# Side-chain edits in a minibinder against a bacterial esterase

The target is an esterase from the Bacteroidota/Chlorobiota group.

Target sequence: MIETFTEIRILYAHTDKMGVVNNVRYFEYFEAGRNDFLRKLGYPYTELEKKNYGLPVIEAFSKFYSGAKYDDIITVNTFLENIPTVRFRINYKVFLSEKIIAEGYTVHSFVNFQKMKASKPPEDFIKLIREKLLIK

Starting minibinder, 81 residues: GDEDELKVLEAVKKGNIYLVLAQRGNELRPKFIDENDDDNDEEDDEILSLLRAGEVSSDDDDIKEFFEAFAKKDAFFFLEQ

Predicted structure:
């Protein structure tokens, strides 16, 4: 399993009239965790972009247990359990202190922007993930 | 309301395909639904029924902003499926 932890300080603009983070914002927190995951893996999203690849989300899901509010610090635990095949599934758990407050997943496909269609991942990307998952 | 009640918060249609943001209780899920697909599951059919009834329940600017960004990022899938 490959996992990272990303801290996010909640902005006032992200809270609703009830003083709680709007639930759709968690998909943005997943994205922040995912970008940080790729960066810490040694293959930041900007490297994919330089090669004209994107990782559009083709499935997403979130489940909420309790809220966060302005100026809270939440931790996004981003993790990958399996070697990707045709799809790249990433899992998330969000914590406020030691309490899980949300969780979910995203599923991605690789898209080559020069061809504007789905493609295989770059070979060096898959090799890196496979090597990181095999390091025990 | 009922915590298990399915709501459609936002929707956009392109041809026969809906992109929707669905909520059931404390769960959120974007979905692609082909209105003419015979293989749609029960949740998809429920969503289609709500859409045909005009029951899109969101006024929330944050939800609209998210949905517009999500739809724009995934516009490729509307064209290439």
């Amino acid at each position: 399993m490959i996992e990272t932890f990303t801290e996010i300080r909640i902005l006032y603009a992200h809270t609703d009239k009830m003083g709680v983070v709007n639930n759709v914002r968690y998909f943005e927190y997943f994205e922040a965790g995912r970008n940080d995951f790729l960066r810490k893996l040694g293959y930041p999203y900007t490297e994919l972009e330089k090669k004209n690849y994107g990782l559009p989300v083709i499935e997403a899901f979130s489940k909420f247990y309790s809220g966060a509010k302005y100026d809270d610090i939440i931790t996004v635990n981003t993790f990958l359990e399996n070697i990707p095949t045709v799809r790249f599934r990433i899992n998330y758990k969000v914590f406020l202190s030691e309490k899980i407050i949300a969780e979910g997943y995203t599923v991605h496909s690789f898209v080559n922007f020069q061809k504007m269609k789905a493609s295989k991942p770059p070979e060096d990307f898959i090799k890196l993930i496979r090597e990181k998952l095999l390091i025990k | 309301g009922d915590e298990d009640e399915l709501k459609v918060l936002e929707a956009v249609k392109k041809g026969n395909i809906y992109l929707v943001l669905a909520q059931r209780g404390n769960e959120l899920r974007p979905k692609f639904i082909d209105e003419n697909d015979d293989d749609n599951d029960e949740e998809d059919d429920e969503i289609l029924s709500l859409l045909r009834a005009g029951e899109v329940s969101s006024d929330d600017d944050d939800i609209k902003e998210f949905f517009e960004a999500f739809a724009k990022k995934d516009a490729f899938f509307f064209l290439e499926q």

All structures and judgements of binding described here come from prediction, and none from experiment.

1. The first variant carries F32->L in strand 3 of the binder, where the phenylalanine only grazes target I58. The edit is predicted to make the binder neither tighter nor looser than the reference, meaning the best design so far, here the starting sequence. The leucine finds no lasting partner, which suggests that the ring contributes little in this pose. F32 stays.

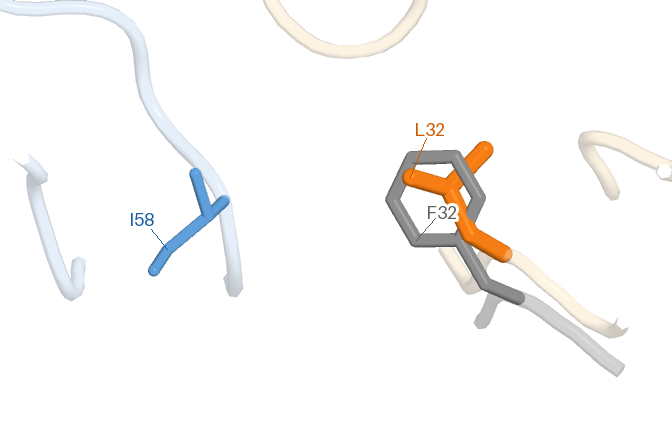
F32->L beside target I58, with the old side chain in gray, the new one in orange and target residues in blue. These views use one predicted model apiece and draw its polar contacts as dashes; the discussion ignores those that don't recur across predictions.

2. This variant combines E27->Y and R29->P in strand 3 with E65->R and F77->I in helix 2. Binder E27 lies against target F61 and K63, while R29 touches target F61 and hydrogen-bonds to Y105. Binder E65 forms a salt bridge with target R25, and F77 rests on target P56 and I58. Predicted binding is greatly weakened, and the edits are dropped. No reliable pose emerges, so the cause is uncertain. Proline may disrupt the strand, and arginine at 65 may repel target R25.

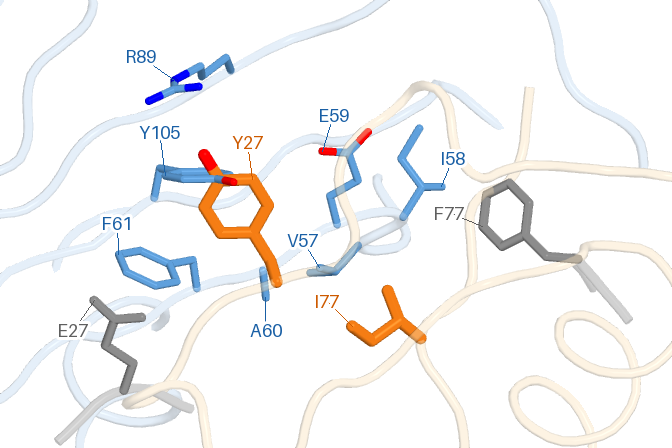
E27->Y and F77->I laid onto the reference pose, near target I58, F61 and Y105.

3. The edit N26->Y alters a binder loop residue that touches target K63 and hydrogen-bonds to the backbone of target F64, partly through its own main chain. Computed affinity falls sharply, and N26 is retained. The complex cannot be placed with confidence. One possibility is that a bulky ring fits poorly where the two backbones approach so closely.

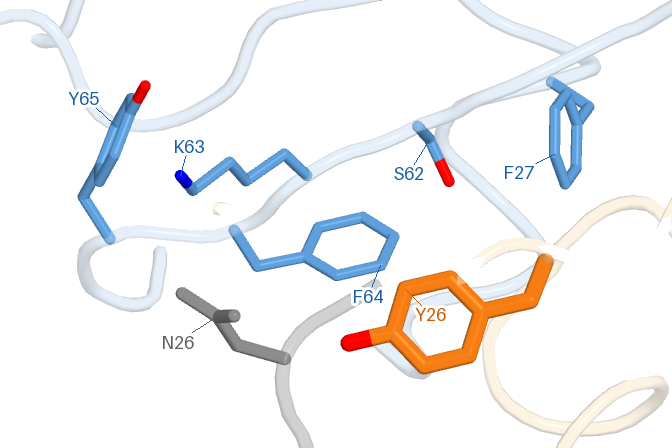
N26->Y laid onto the reference pose, near target K63, F64 and Y65.

4. The edit R29->L replaces the strand 3 arginine that lies on target F61 and hydrogen-bonds to target Y105. Modelled with the target, the variant appears to be a weaker binder and is set aside. Leucine still meets F61 but has no polar group to offer Y105, so the arginine's polar tip probably adds something that nonpolar contact does not supply.

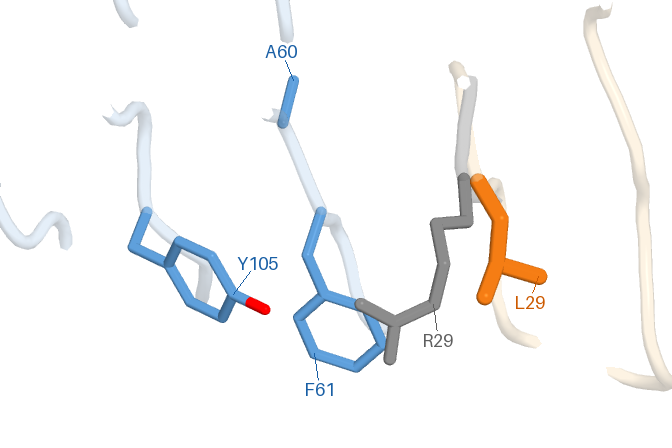
R29->L with target A60, F61 and Y105.

5. In helix 2, K73->R exchanges a lysine that pairs with target E31 while lying near the like charge of target R34. The prediction is essentially no change from the reference, which keeps K73. Arginine makes the same salt bridge, and either basic side chain seems adequate here.

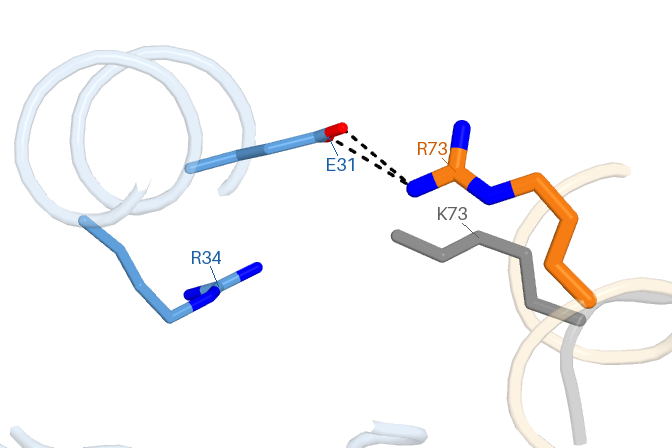
K73->R with target E31 and R34.

6. The edit D62->E lengthens an acidic residue of helix 2 that touches target N22 and forms a salt bridge with target R25. The binder is expected to hold about as tightly as the reference, and the edit is not adopted. Glutamate keeps these contacts, adds a hydrogen bond to N22 and lies along R25. Binder E65 meanwhile loses its own bridge to R25, which may offset the gains.

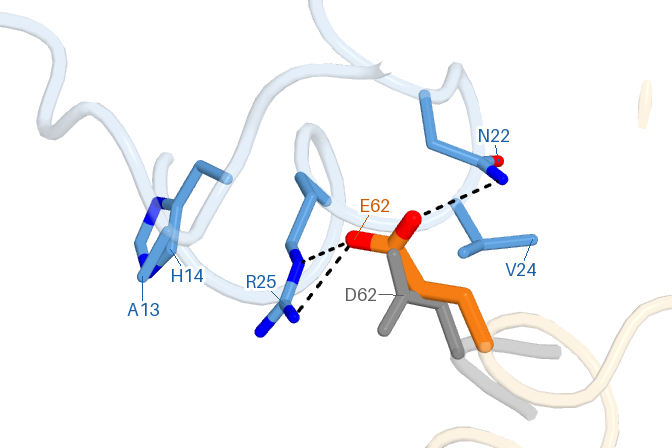
D62->E with target H14, N22, V24 and R25.

7. Helix 2 receives E65->K, F66->M, K73->L and E80->R together. In the reference, binder E65 and K73 pair with target R25 and E31 respectively, F66 sits against target V24 and F27, and E80 just brushes target M116. Binding is predicted to be far weaker, and the reference stands. Without a dependable pose, no single edit can be blamed. The variant removes the binder's half of both salt bridges along with an aromatic ring, and these costs may accumulate.

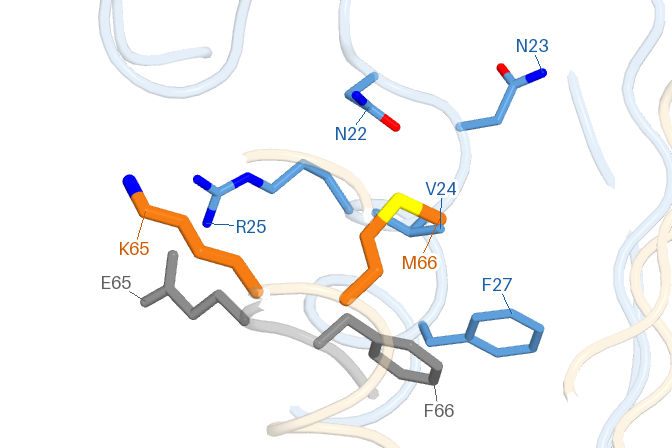
F66->M and E65->K laid onto the reference pose, near target V24, R25 and F27.

8. The edit P30->I falls in strand 3, where the proline contacts target F27 and A60. Predicted affinity improves greatly, and the variant becomes the reference. Isoleucine preserves both contacts and adds a main-chain hydrogen bond with A60. Proline lacks an amide hydrogen, so restoring one probably lets the binder strand pair further along the target strand, a conformation that β-branched isoleucine also favors. Elsewhere, binder R29 gains a salt bridge with target E59, while binder D62 and E65 lose theirs with target R25 and binder D74 comes near the like charge of target E31.

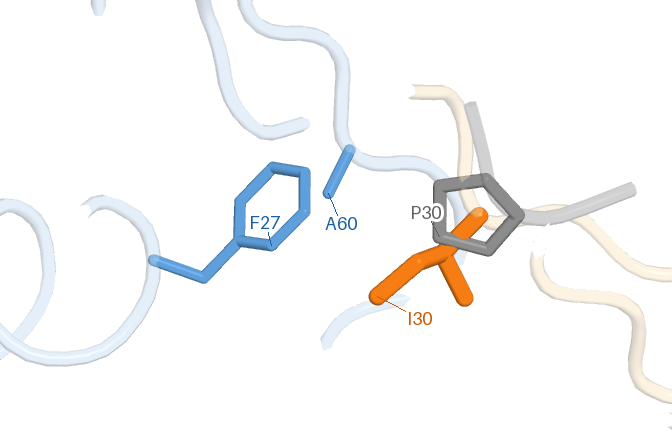
P30->I with target F27 and A60.

9. With I30 in place, E80->I alters the end of helix 2, where the glutamate scarcely reaches target M116. In the modelled complex the variant seems no different as a binder, and the reference is unchanged. The isoleucine makes no persistent contact, so its added nonpolar surface apparently goes unused in this setting.

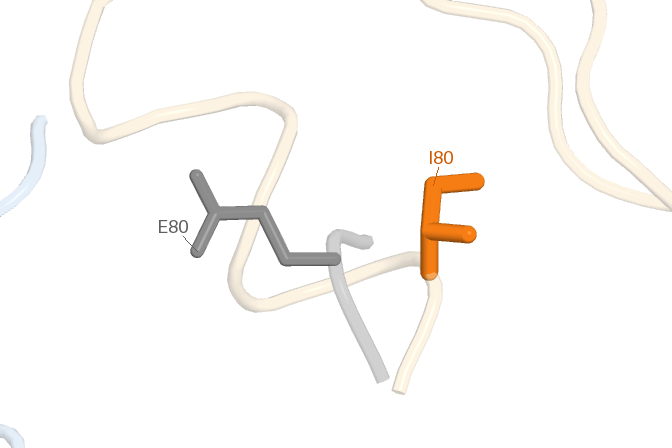
E80->I with the old binder laid onto the new pose and no target residue close enough to draw.

10. This variant joins L28->E, F32->L, D60->L and F77->Y. Binder L28 nestles among target N23, V24, F27 and F64 and pairs with the backbone of S62. Binder F32 touches target I58, D60 in a loop hydrogen-bonds to target N22, and F77 now rests on target V111 and M116. The computed result is a regression from the reference, and the set is discarded. Binder E28 keeps the backbone bond but loses target V24, L32 hardly reaches target I58, and neither L60 nor Y77 holds a contact. A carboxylate in a largely nonpolar site is a plausible cost, though it cannot be separated from the other losses.

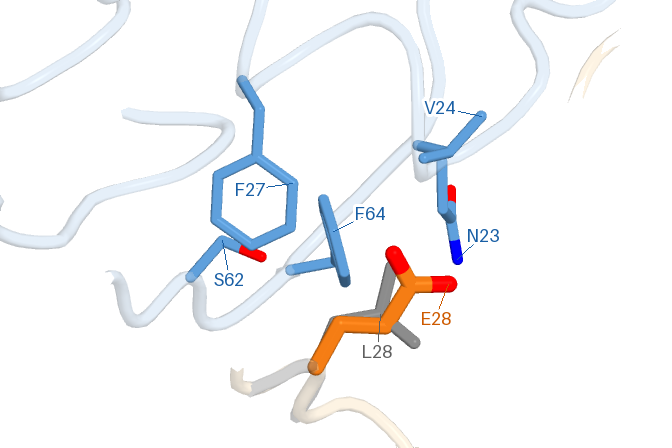
L28->E with target N23, V24, F27, S62 and F64.

11. The edits are L21->K in strand 2, E27->P in strand 3, and D74->A and A75->L in helix 2. Binder L21 lightly touches target V24 and F27, and E27 lies on target F61 and K63. Binder D74, close to target E31, shares a backbone hydrogen bond with target V57, which A75 skims. Together the edits are predicted to make a much looser binder, and none is kept. No trustworthy pose is available to explain this. Proline in the pairing strand is a reasonable suspect, given the result at position 30, but it is not tested alone at 27.

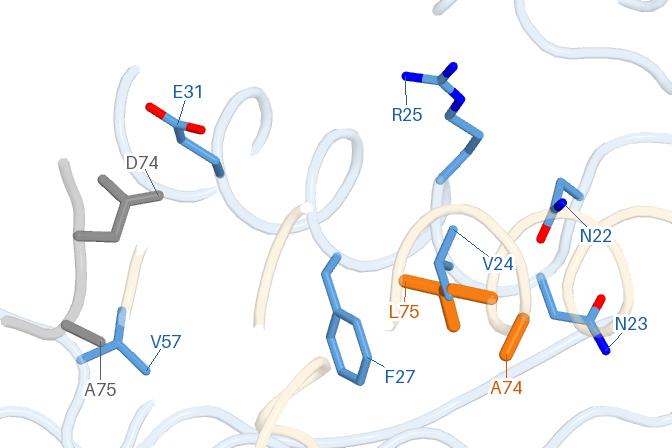
D74->A and A75->L laid onto the reference pose, near target F27, E31 and V57.

12. Helix 2 takes D62->E, D74->N, F77->Y and E80->I. Beforehand, binder D62 is only marginally in contact with target N22 and R25, as is E80 with target M116. Binder D74 bonds to the backbone of target V57 near E31, and F77 lies on target V111 and M116. Predicted binding is improved, and all four edits pass into the new reference. Binder E62 hydrogen-bonds to target N22 and bridges to R25. Neutral N74 sits against target P56 and V57, still bonding to the latter's backbone, without the repulsion from E31. Binder Y77 settles on target P56, I58 and S109 and hydrogen-bonds to R87, while I80 covers target V111, M116, K117 and A118. D62->E and E80->I each made little difference alone, and Y77 found no partner in variant 10, so the gain may come from N74 or from the edits seating the helix together.

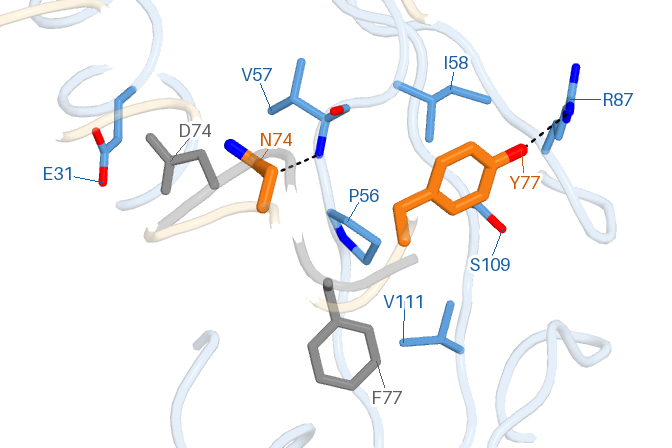
F77->Y and D74->N with target E31, P56, V57, I58, R87 and S109.

13. This variant carries L21->R, E27->M, E62->Y and Y77->V. Binder L21 is at the fringe of target V24 and F27, and E27 contacts target F61 and K63. Binder E62 engages target N22 and R25, and Y77 spans target P56, I58, S109 and R87. Affinity is computed to worsen, so the reference is kept. Binder R21 remains peripheral and M27 preserves its predecessor's contacts. Binder Y62 holds target N22 but loses the salt bridge, and the short V77 no longer reaches target S109 or R87. These losses are the likelier causes, although neither is isolated.

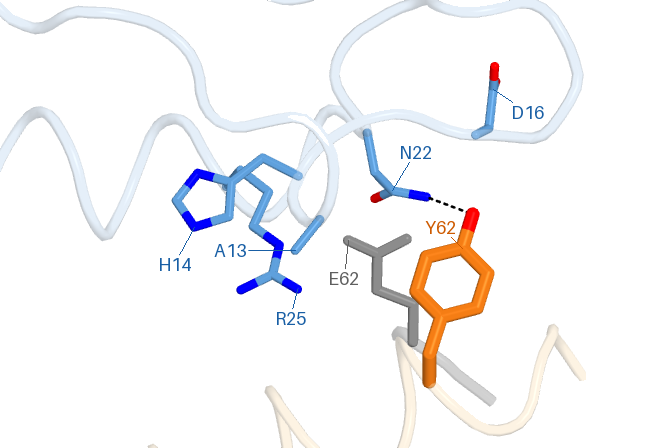
E62->Y with target H14, D16, N22 and R25.

14. The edit L79->S replaces a leucine near the end of helix 2 that makes only glancing contact with target M116. As modelled, the variant binds much as the reference does, and L79 stays. Serine has no stable contact, and binder I80 slips off M116. Position 79 appears to matter little to the interface.

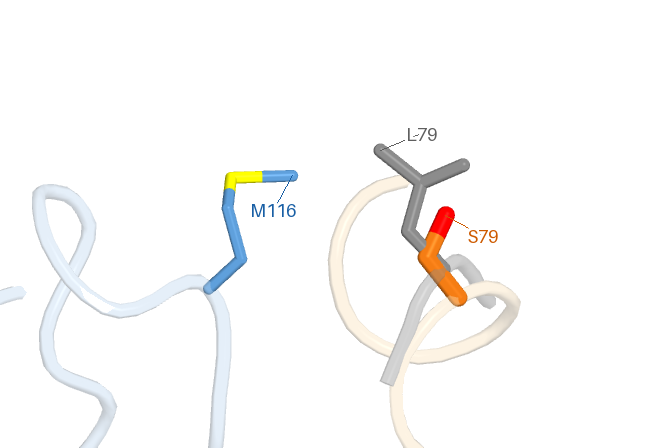
L79->S with target M116.

15. Here L21->M, N26->Q, E27->V and L28->S are combined. Binder L21 grazes target V24 and F27, N26 bonds to the backbone of target F64, and E27 lies on target F61 and K63. Binder L28 contacts target N23, V24, F27 and F64 while pairing with S62. The prediction shows no clear change from the reference, and the edits are not carried forward. Binder S28 packs only against target F27, but the main-chain bonds at 26 and 28 survive. Binder M21 now meets target V24, V27 keeps the old contacts, and F32 gains a backbone bond with target I58. The preserved pairing and new contacts may compensate for the smaller side chain at 28.

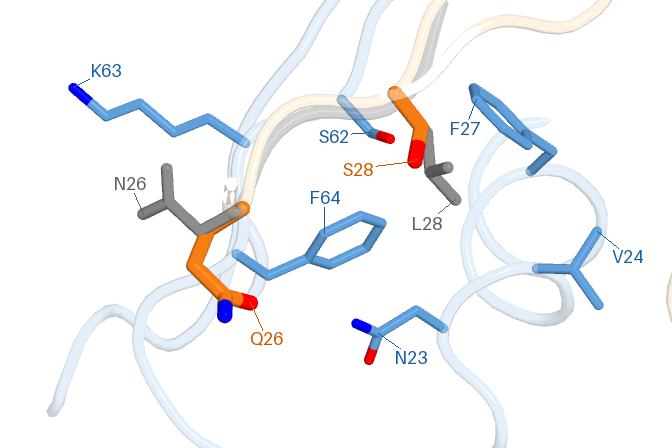
L28->S and N26->Q with target N23, V24, F27, S62 and F64.

16. The edit V8->I enlarges a strand 1 residue that has no sustained contact with the target. It is predicted to leave the binder neither tighter nor looser, and V8 is retained. Isoleucine likewise stays clear of the target. A backbone bond between binder F32 and target I58 appears again, without evident benefit.

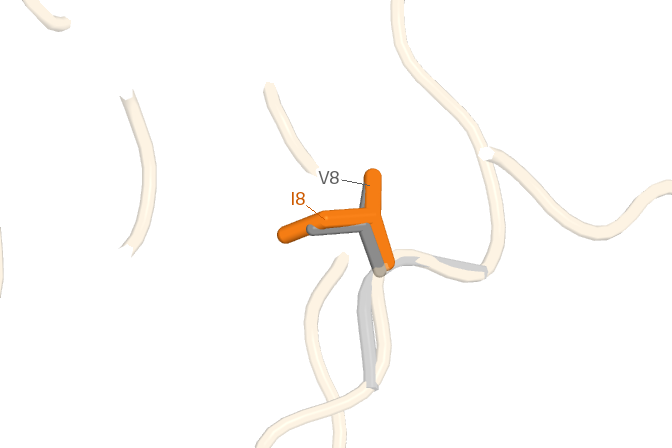
V8->I, with no target residue close enough to draw.

The best design overall is variant 12, which carries P30->I, D62->E, D74->N, F77->Y and E80->I. It is predicted to bind far better than the starting design, and its interface is modelled with confidence.

Final sequence: GDEDELKVLEAVKKGNIYLVLAQRGNELRIKFIDENDDDNDEEDDEILSLLRAGEVSSDDDEIKEFFEAFAKKNAFYFLIQ

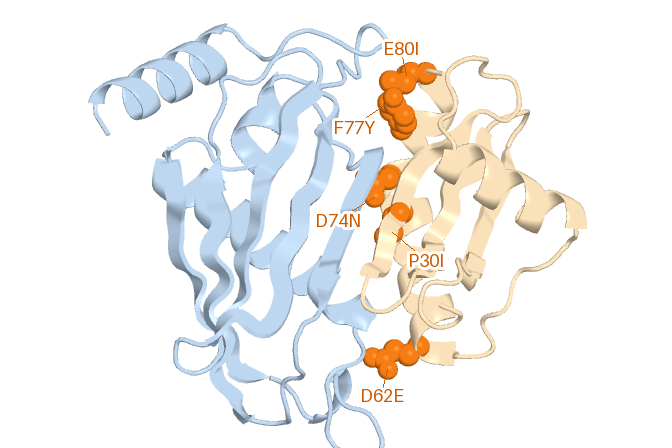
The whole final complex, with the target in pale blue, the binder in pale orange and the side chains that differ from the start as orange spheres.

The predictions favor, above all, a binder whose residues 26, 28 and 30 pair through the backbone with target F64, S62 and A60. Position 30 is best served by a residue such as isoleucine, which offers both an amide hydrogen and nonpolar contact with target F27. Arginine is preferred to leucine at 29, where it reaches target E59 and Y105. Leucine suits 28 and asparagine suits 26, although serine and glutamine, respectively, are tolerated alongside other edits.

Along helix 2, the favored design has glutamate at 62 for target N22 and R25, phenylalanine at 66 for target V24 and F27, and a basic residue at 73 for target E31. It places a neutral amide at 74 beside target V57, tyrosine at 77 within reach of target R87, and isoleucine at 80 against target V111 and M116. These helix preferences rest mostly on combined edits and are best taken as a set. The predictions argue against proline in the pairing strand and tyrosine at 26 and, less certainly, against an acid at 28, positive charge facing target R25, and a smaller aliphatic residue at 77.